Redesigning a minibinder against a cyclophilin-like protein

The target is a cyclophilin TM1367-like domain-containing protein from Hyphomicrobiales.

Target sequence: MKLILNMAGRDTCAIEIWEDRYPAVAEALRKILPVTSIAQHGKIVGDLLYFCLPVVMPNEKPQTLTEICKERRAAKGTAGGSVCFYGPRQQICIYYGDDVSPEPFELSYCGEIIEGATEMELAAVKTWTSPGVPLTLRLA

Starting binder: MSEEEREIREAGKRAEEAVLRRLDAFKQRFAERMEKGPVVLNDEDFAELIQISIELNPAEYLEHS

A model of the two together, with the target as the first chain:
């Protein structure tokens, strides 16, 4: 499943959702997309941008953030580019860089940024100082 | 850290805990429906979820570090 994230009226990055690993997240996304939400920055967590989805569902097959970062660093050389669903707050969490605090969060590591990682980083840094940026998520 | 700064931080933590209880209550309204799969929120419920998320702003996380 390929998605386009648009921040403040500009297509910012493309995301791959791994439907075979996270079928419930994929089902939820098909039911709600396209969606408009509000971007927030995770500041003390580090390189995190997040936004709510109009869905309530449990955390599908969660892994700790520490495990996700270790897995991604081993495979890609950076924790950056992971896309996760955080069931406790019903949010997509995009870890756009390698500066990620070791928090006890458990998330559905359901996808990754496949295009526009640099654009995503620039847009997310702006959200750090100016929260509440409107965004849309749509099927590519 | 001054006593005044400590009191502000503790008040912020109590406020965060209250918002977290509000989030739990919000999600409990959908508990039975969730047993059958993802529950799509209408516009009113989604706006409420967004408001709760805004109230759990990143400044409150600095007090947990």
């Amino acid at each position: 499943m390929k998605l386009i994230l648009n921040m403040a009226g500009r297509d910012t990055c493309a995301i791959e959702i791994w439907e075979d690993r996270y079928p419930a997240v994929a089902e939820a996304l098909r039911k709600i997309l396209p969606v408009t939400s509000i971007a927030q920055h995770g500041k003390i967590v580090g390189d995190l941008l997040y936004f709510c989805l109009p869905v309530v569902m449990p955390n599908e097959k969660p892994q700790t953030l520490t495990e996700i970062c270790k897995e991604r660093r081993a495979a890609k050389g950076t924790a950056g580019g992971s896309v996760c669903f955080y069931g406790p707050r019903q949010q997509i969490c995009i870890y756009y860089g390698d500066d990620v605090s070791p928090e006890p969060f458990e998330l559905s590591y359901c996808g990754e940024i496949i295009e526009g990682a640099t654009e995503m980083e620039l847009a997310a840094v702006k959200t750090w100082t100016s929260p509440g940026v409107p965004l849309t998520l749509r099927l590519a | 850290m001054s006593e005044e700064e400590r009191e502000i931080r503790e008040a912020g933590k109590r406020a965060e805990e209250a918002v977290l209880r509000r989030l739990d209550a919000f999600k409990q309204r959908f508990a039975e429906r969730m047993e059958k799969g993802p529950v799509v929120l209408n516009d009113e419920d989604f706006a409420e979820l967004i408001q709760i998320s805004i109230e759990l702003n990143p400044a409150e996380y600095l007090e947990h570090s």

All structures and binding effects described here are computed predictions rather than measurements.

In round 1, Leu41Glu/Leu49Asp presumably makes the binder far inferior to the starting design at binding the target. Originally, the binder's loop residue Leu41 lies against target Pro54, Val55 and Val56, with a backbone hydrogen bond to Pro54, while Leu49 in helix 2 rests on target Cys52. The variant cannot be placed reliably. Burying carboxylates against these nonpolar residues is probably costly, though neither change is tested alone. The starting binder remains the working design.

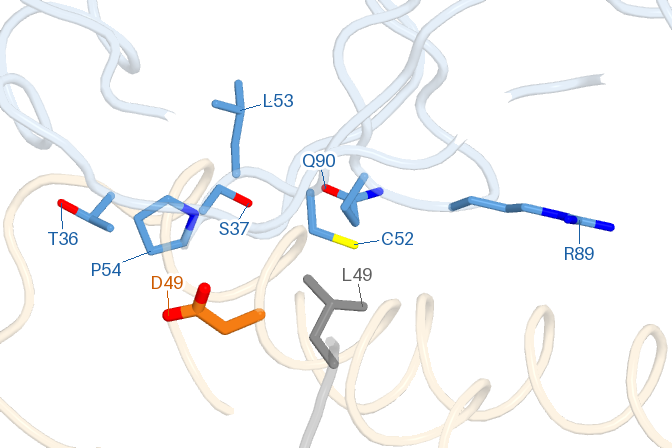
Leu49Asp, overlaid on the earlier pose near target Cys52, Leu53 and Pro54, with the old side chain gray, the new one orange and target residues blue. The close-ups each come from a single predicted structure, whose polar contacts are dashed; the text goes by what most predictions agree on, which may be fewer bonds.

In round 2, one would expect the Glu17Lys variant to bind about as tightly as the working design. Neither side chain at this helix 1 position keeps contact with the target, which may explain why reversing the charge matters little. The change is dropped.

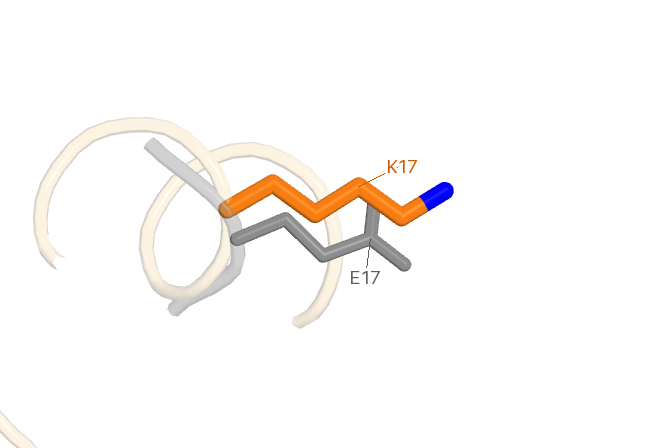
Glu17Lys, with no target residue close enough to show.

Round 3 tries Phe26Val, and predicted affinity is reduced. Phe26 in binder helix 1 only grazes target Val56, and valine makes no lasting contact. Farther away, binder Tyr61 leaves target Ile44 and binder Ala59 meets target Lys43. The large ring may help support the binder's own fold, and it stays.

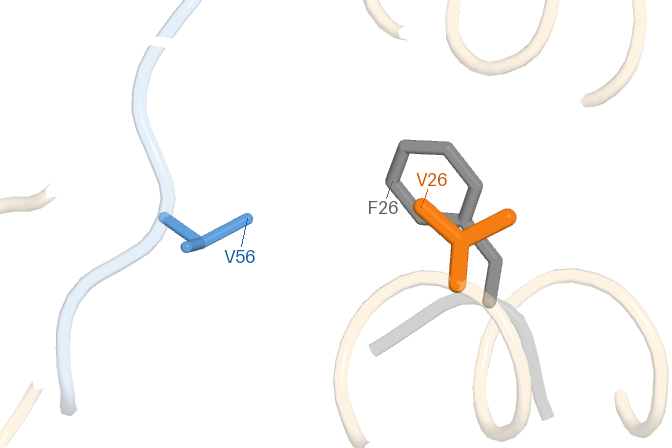
Phe26Val beside target Val56.

In round 4, Tyr61Glu is predicted to preserve affinity. This helix 2 position trades contact with target Ile44 for contact with neighboring Lys43, apparently an even exchange. The working design keeps tyrosine.

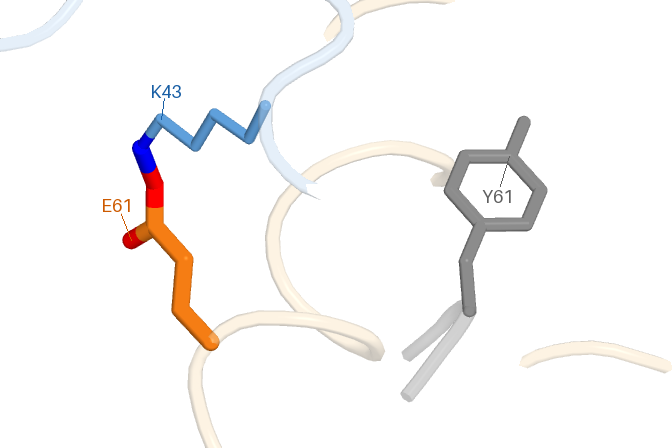
Tyr61Glu beside target Lys43.

Leu62Ile, in round 5, presumably leaves binding on par with the working design. Neither isomer engages the target steadily from this part of helix 2, and leucine is retained.

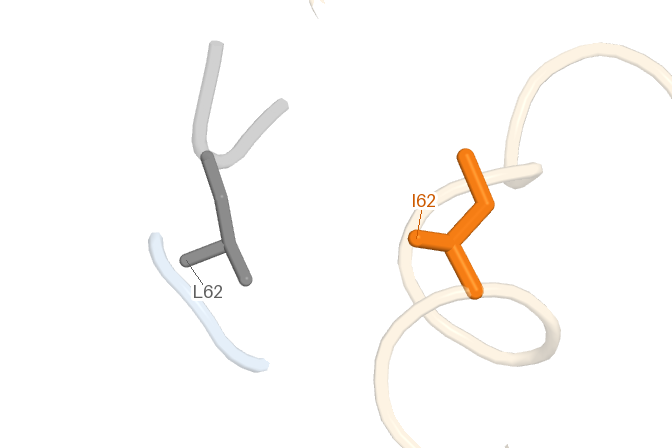
Leu62Ile, with no target residue nearby.

In round 6, one would expect Leu49Gln/Leu62Arg to bind more weakly than the working design. Binder Gln49 still touches target Cys52 and adds a hydrogen bond to the target's Leu53 backbone, while position 62 remains out of contact. However, binder Leu23, Lys27 and Pro38 lose their respective contacts with target Arg89, Gly87 and Ala28. The new bond may not repay the cost of stripping water from an amide, although Arg62 could also contribute. Both changes are discarded.

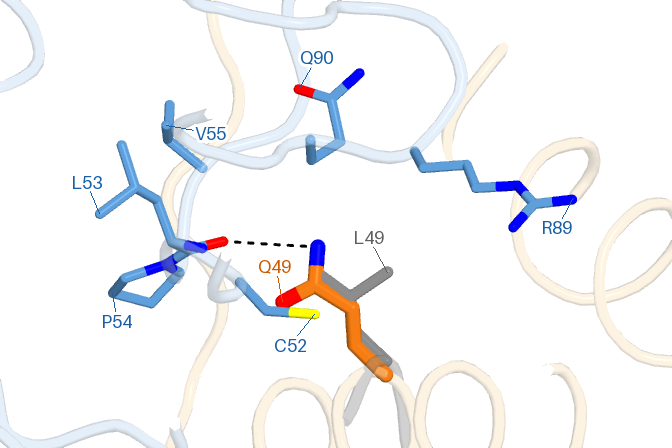
Leu49Gln near target Cys52, Leu53 and Gln90.

After Phe46Tyr in round 7, computed affinity is essentially unchanged. Phe46 in binder helix 2 nestles among target Val35, Ser37, Cys52, Leu53 and Pro54. Tyrosine keeps much of this packing and hydrogen bonds to target Ser37 and the backbones of Thr36 and Cys52, while binder Tyr61 loses target Ile44. The bonds may merely offset the burial of a hydroxyl. Phenylalanine stays.

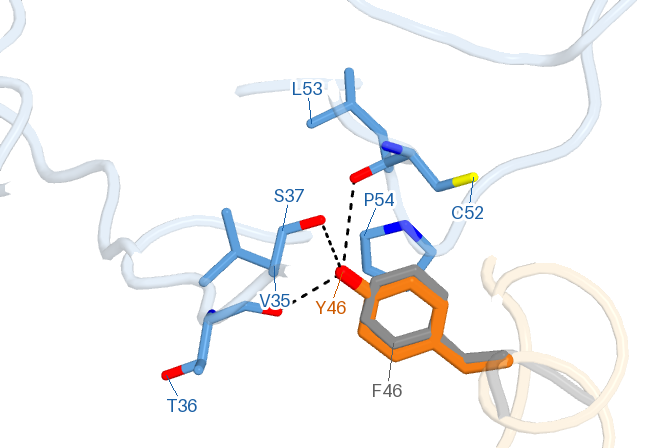
Phe46Tyr among target Thr36, Ser37, Cys52 and Pro54.

Round 8's Ile50Leu/Leu62Ala is modelled as affinity-preserving. In binder helix 2, Leu50 keeps isoleucine's contact with target Ile38 and also reaches Cys52, while position 62 still has no steady partner. A similar aliphatic side chain seems to serve equally well, and the pair is not adopted.

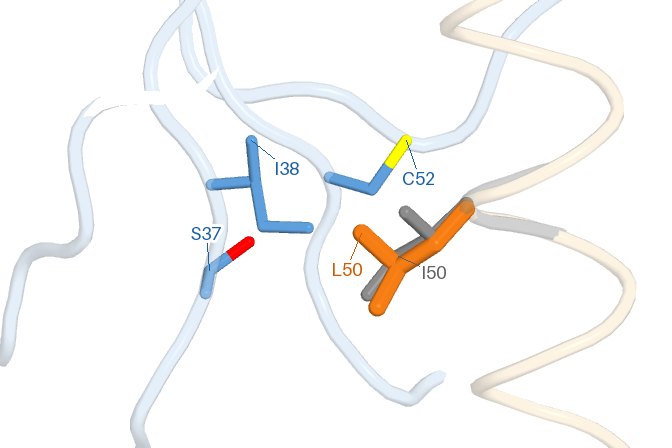
Ile50Leu near target Ser37, Ile38 and Cys52.

In round 9, Pro58Gly presumably makes the binder superior to the working design at binding the target. Neither residue holds a target contact itself, but the surrounding stretch of helix 2 gains several. Binder Asn57 hydrogen bonds to the backbone of target His41, binder Glu60 forms a salt bridge with target Arg89, and binder His64 replaces Tyr61 against target Ile44. Proline restricts the backbone and lacks the amide hydrogen used in helical bonding, so removing it plausibly lets this segment settle onto the target. Pro58Gly enters the working design.

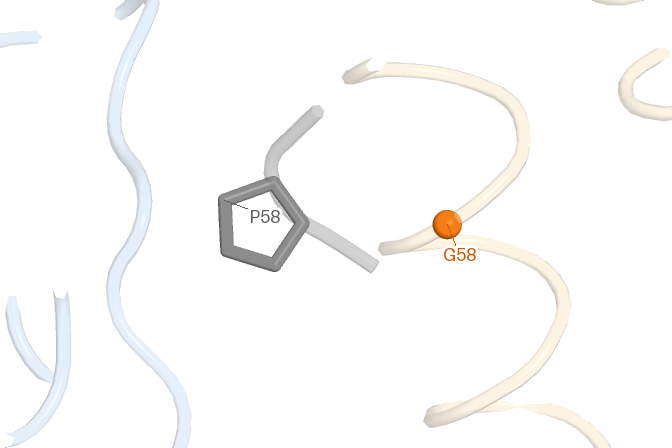
Pro58Gly, with no target residue within drawing range.

In round 10, one would expect Lys27Asn to bind about as tightly as this new working design. From helix 1, lysine hydrogen bonds to the backbones of target Gly87 and Pro88 and lies along Gln90. Asparagine keeps the Pro88 bond and forms one to Gln90, apparently a comparable polar arrangement, with some packing gained and lost elsewhere. Lysine remains.

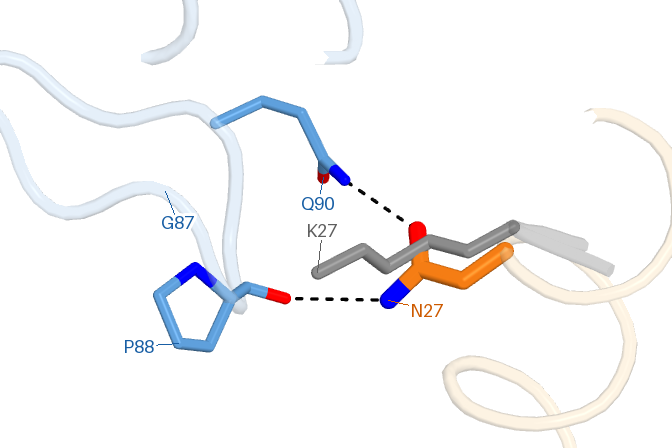
Lys27Asn near target Gly87, Pro88 and Gln90.

Predicted affinity after Phe30Tyr, in round 11, is about the same. Either ring reaches from helix 1 to cover target Val56, so the hydroxyl seems to add little. The change is set aside.

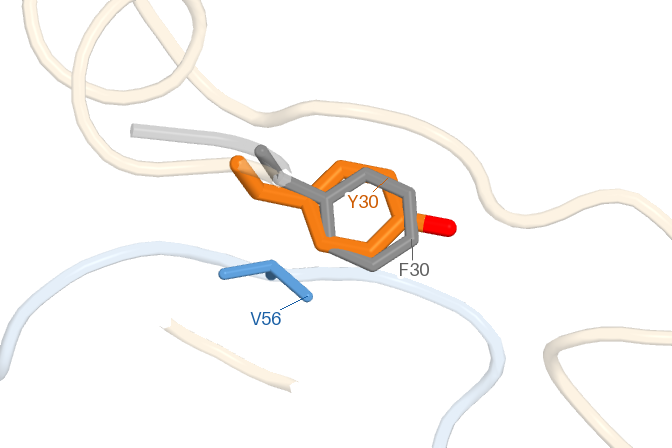
Phe30Tyr beside target Val56.

In round 12, Phe30Thr is predicted to lower affinity greatly. The small polar side chain scarcely reaches target Val56. Binder Leu23 also loses target Arg89, and binder Lys27 loses target Gly87 and Gln90, although binder Leu49 picks up Gln90. Since tyrosine is tolerated, a large ring here probably helps seat helix 1. Phe30 is kept.

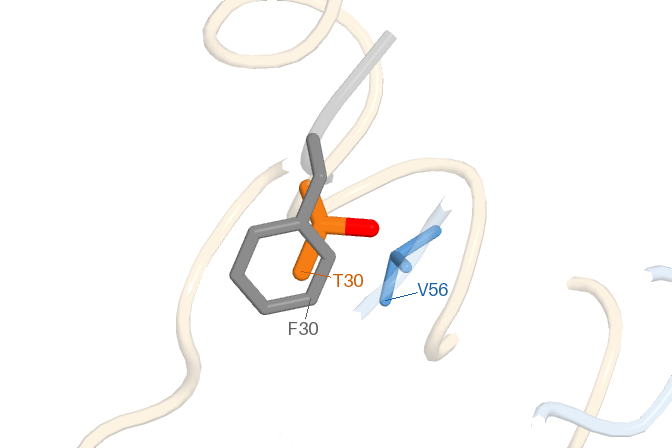
Phe30Thr beside target Val56.

Met34Gln, in round 13, presumably leaves binding level with the working design. In helix 1, methionine touches target Val56 and Met57, whereas the similarly long glutamine retains only Val56. Binder Pro38 also loses target Ala28. These lost contacts appear dispensable, but the change is not taken up.

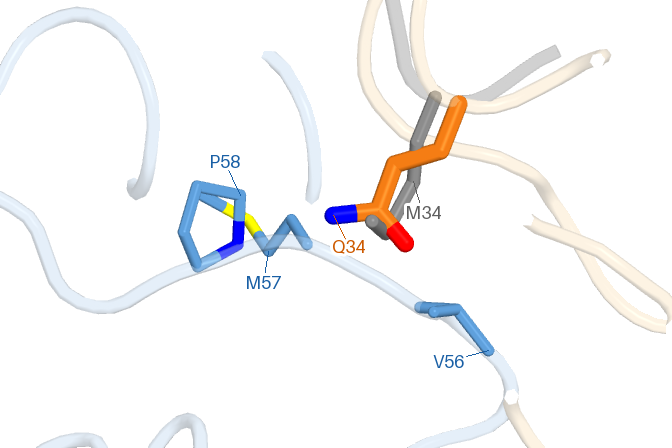
Met34Gln near target Val56, Met57 and Pro58.

In round 14, one would expect Val39Phe to bind more weakly than the working design. This loop position keeps its backbone hydrogen bond to target Val56, and the ring adds packing there. Yet binder Leu23, Lys27 and Leu49 shift their contacts just as with Phe30Thr. Extra bulk beside Val56 may displace helix 1, and valine stays.

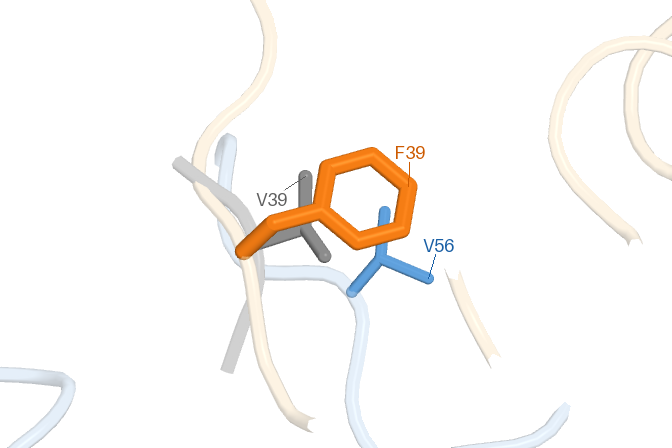
Val39Phe beside target Val56.

Round 15 brings Leu49Val/Glu60Lys, and modelled affinity falls. Binder Val49 still meets target Cys52, but binder Lys60 puts a positive charge near target Arg89 in place of the salt bridge. Binder Leu23, Lys27 and Pro38 also lose contacts. Repulsion is a likely contributor, though the shorter valine may share the blame. Neither change is kept.

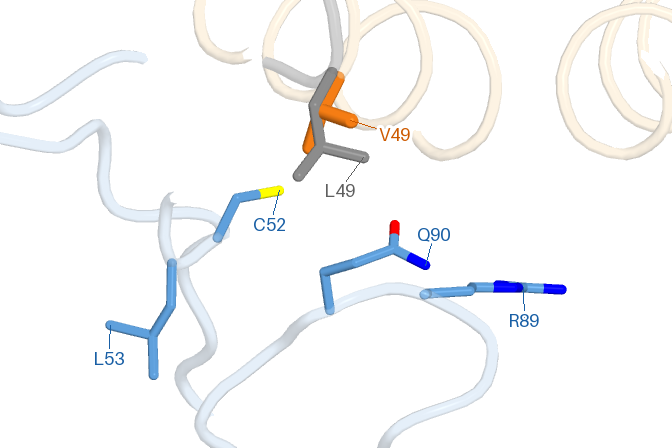
Leu49Val near target Cys52, Leu53, Arg89 and Gln90.

In round 16, Glu16Lys/Asn57Gln is predicted to enhance affinity. In binder helix 2, Gln57 preserves asparagine's hydrogen bonds to target Tyr50 and the His41 backbone and, being longer, adds one to Gln40. Binder Pro38 and Tyr61 gain contacts with target Glu27 and Ile44, respectively. Position 16 in helix 1, previously without a partner, now places lysine near target Arg89, a seemingly unfavorable pairing. Glutamine's reach is a plausible explanation, but the effects cannot be separated. Both changes join the working design.

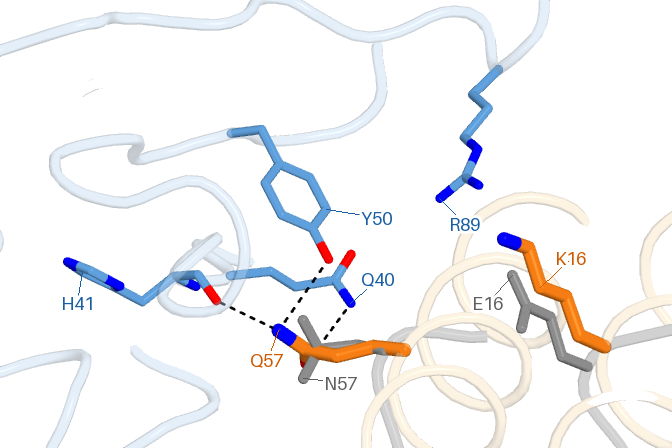
Asn57Gln and Glu16Lys with target Gln40, His41, Tyr50 and Arg89.

In round 17, Ile50His/Ile54Leu presumably leaves binding on par with the working design. In binder helix 2, His50 still rests on target Ile38, and Leu54 lies against target Gln40, which isoleucine only brushes. The backbone of binder Pro38 gains a hydrogen bond to target Lys31, but binder Phe46 loses target Ser37 and binder Tyr61 loses target Lys43 and Ile44. Gains and losses seem to cancel, and the pair is left out.

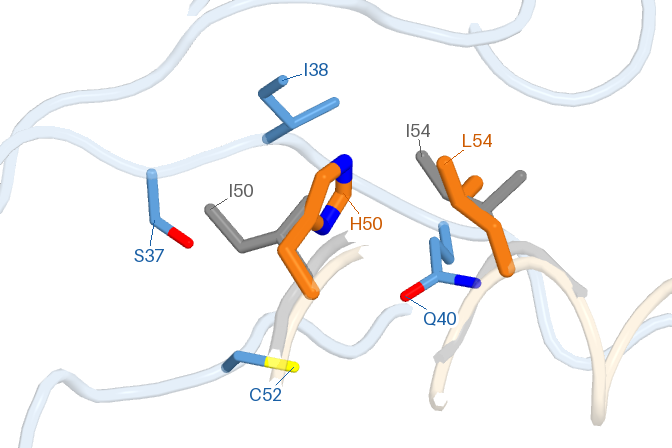
Ile50His/Ile54Leu near target Ser37, Ile38, Gln40 and Cys52.

The best design carries Glu16Lys/Asn57Gln/Pro58Gly and is predicted to bind far better than the starting binder.

Final sequence: MSEEEREIREAGKRAKEAVLRRLDAFKQRFAERMEKGPVVLNDEDFAELIQISIELQGAEYLEHS

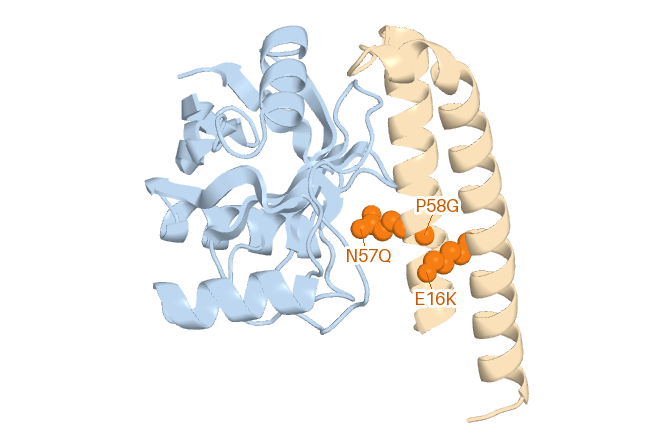
The final complex, with the target pale blue, the binder pale orange and side chains that differ from the start as orange spheres.

The predictions favor a binder that covers the target's nonpolar stretch from Cys52 to Val56. That means aromatic rings at binder positions 30 and 46, leucines at 41 and 49, and a compact valine at 39, with the loop backbone bonded to target Pro54 and Val56. Around this core, they favor hydrogen bonding from Lys or Asn at binder position 27, from the never-varied Ser53 to target Gln40 and Gln91, and from binder Gln57, tested only alongside Lys16. Glycine is preferred to proline at 58, with binder Glu60 then facing target Arg89.

Binder positions 17, 34, 50, 54, 61 and 62 appear more forgiving. The predictions argue against shrinking the rings at 26 or 30, adding a ring at 39, and combinations that put acids at 41 and 49, glutamine at 49, or lysine at 60. A new local contact seems worth little if it comes with helix 1 losing its hold on the target's loop around Arg89.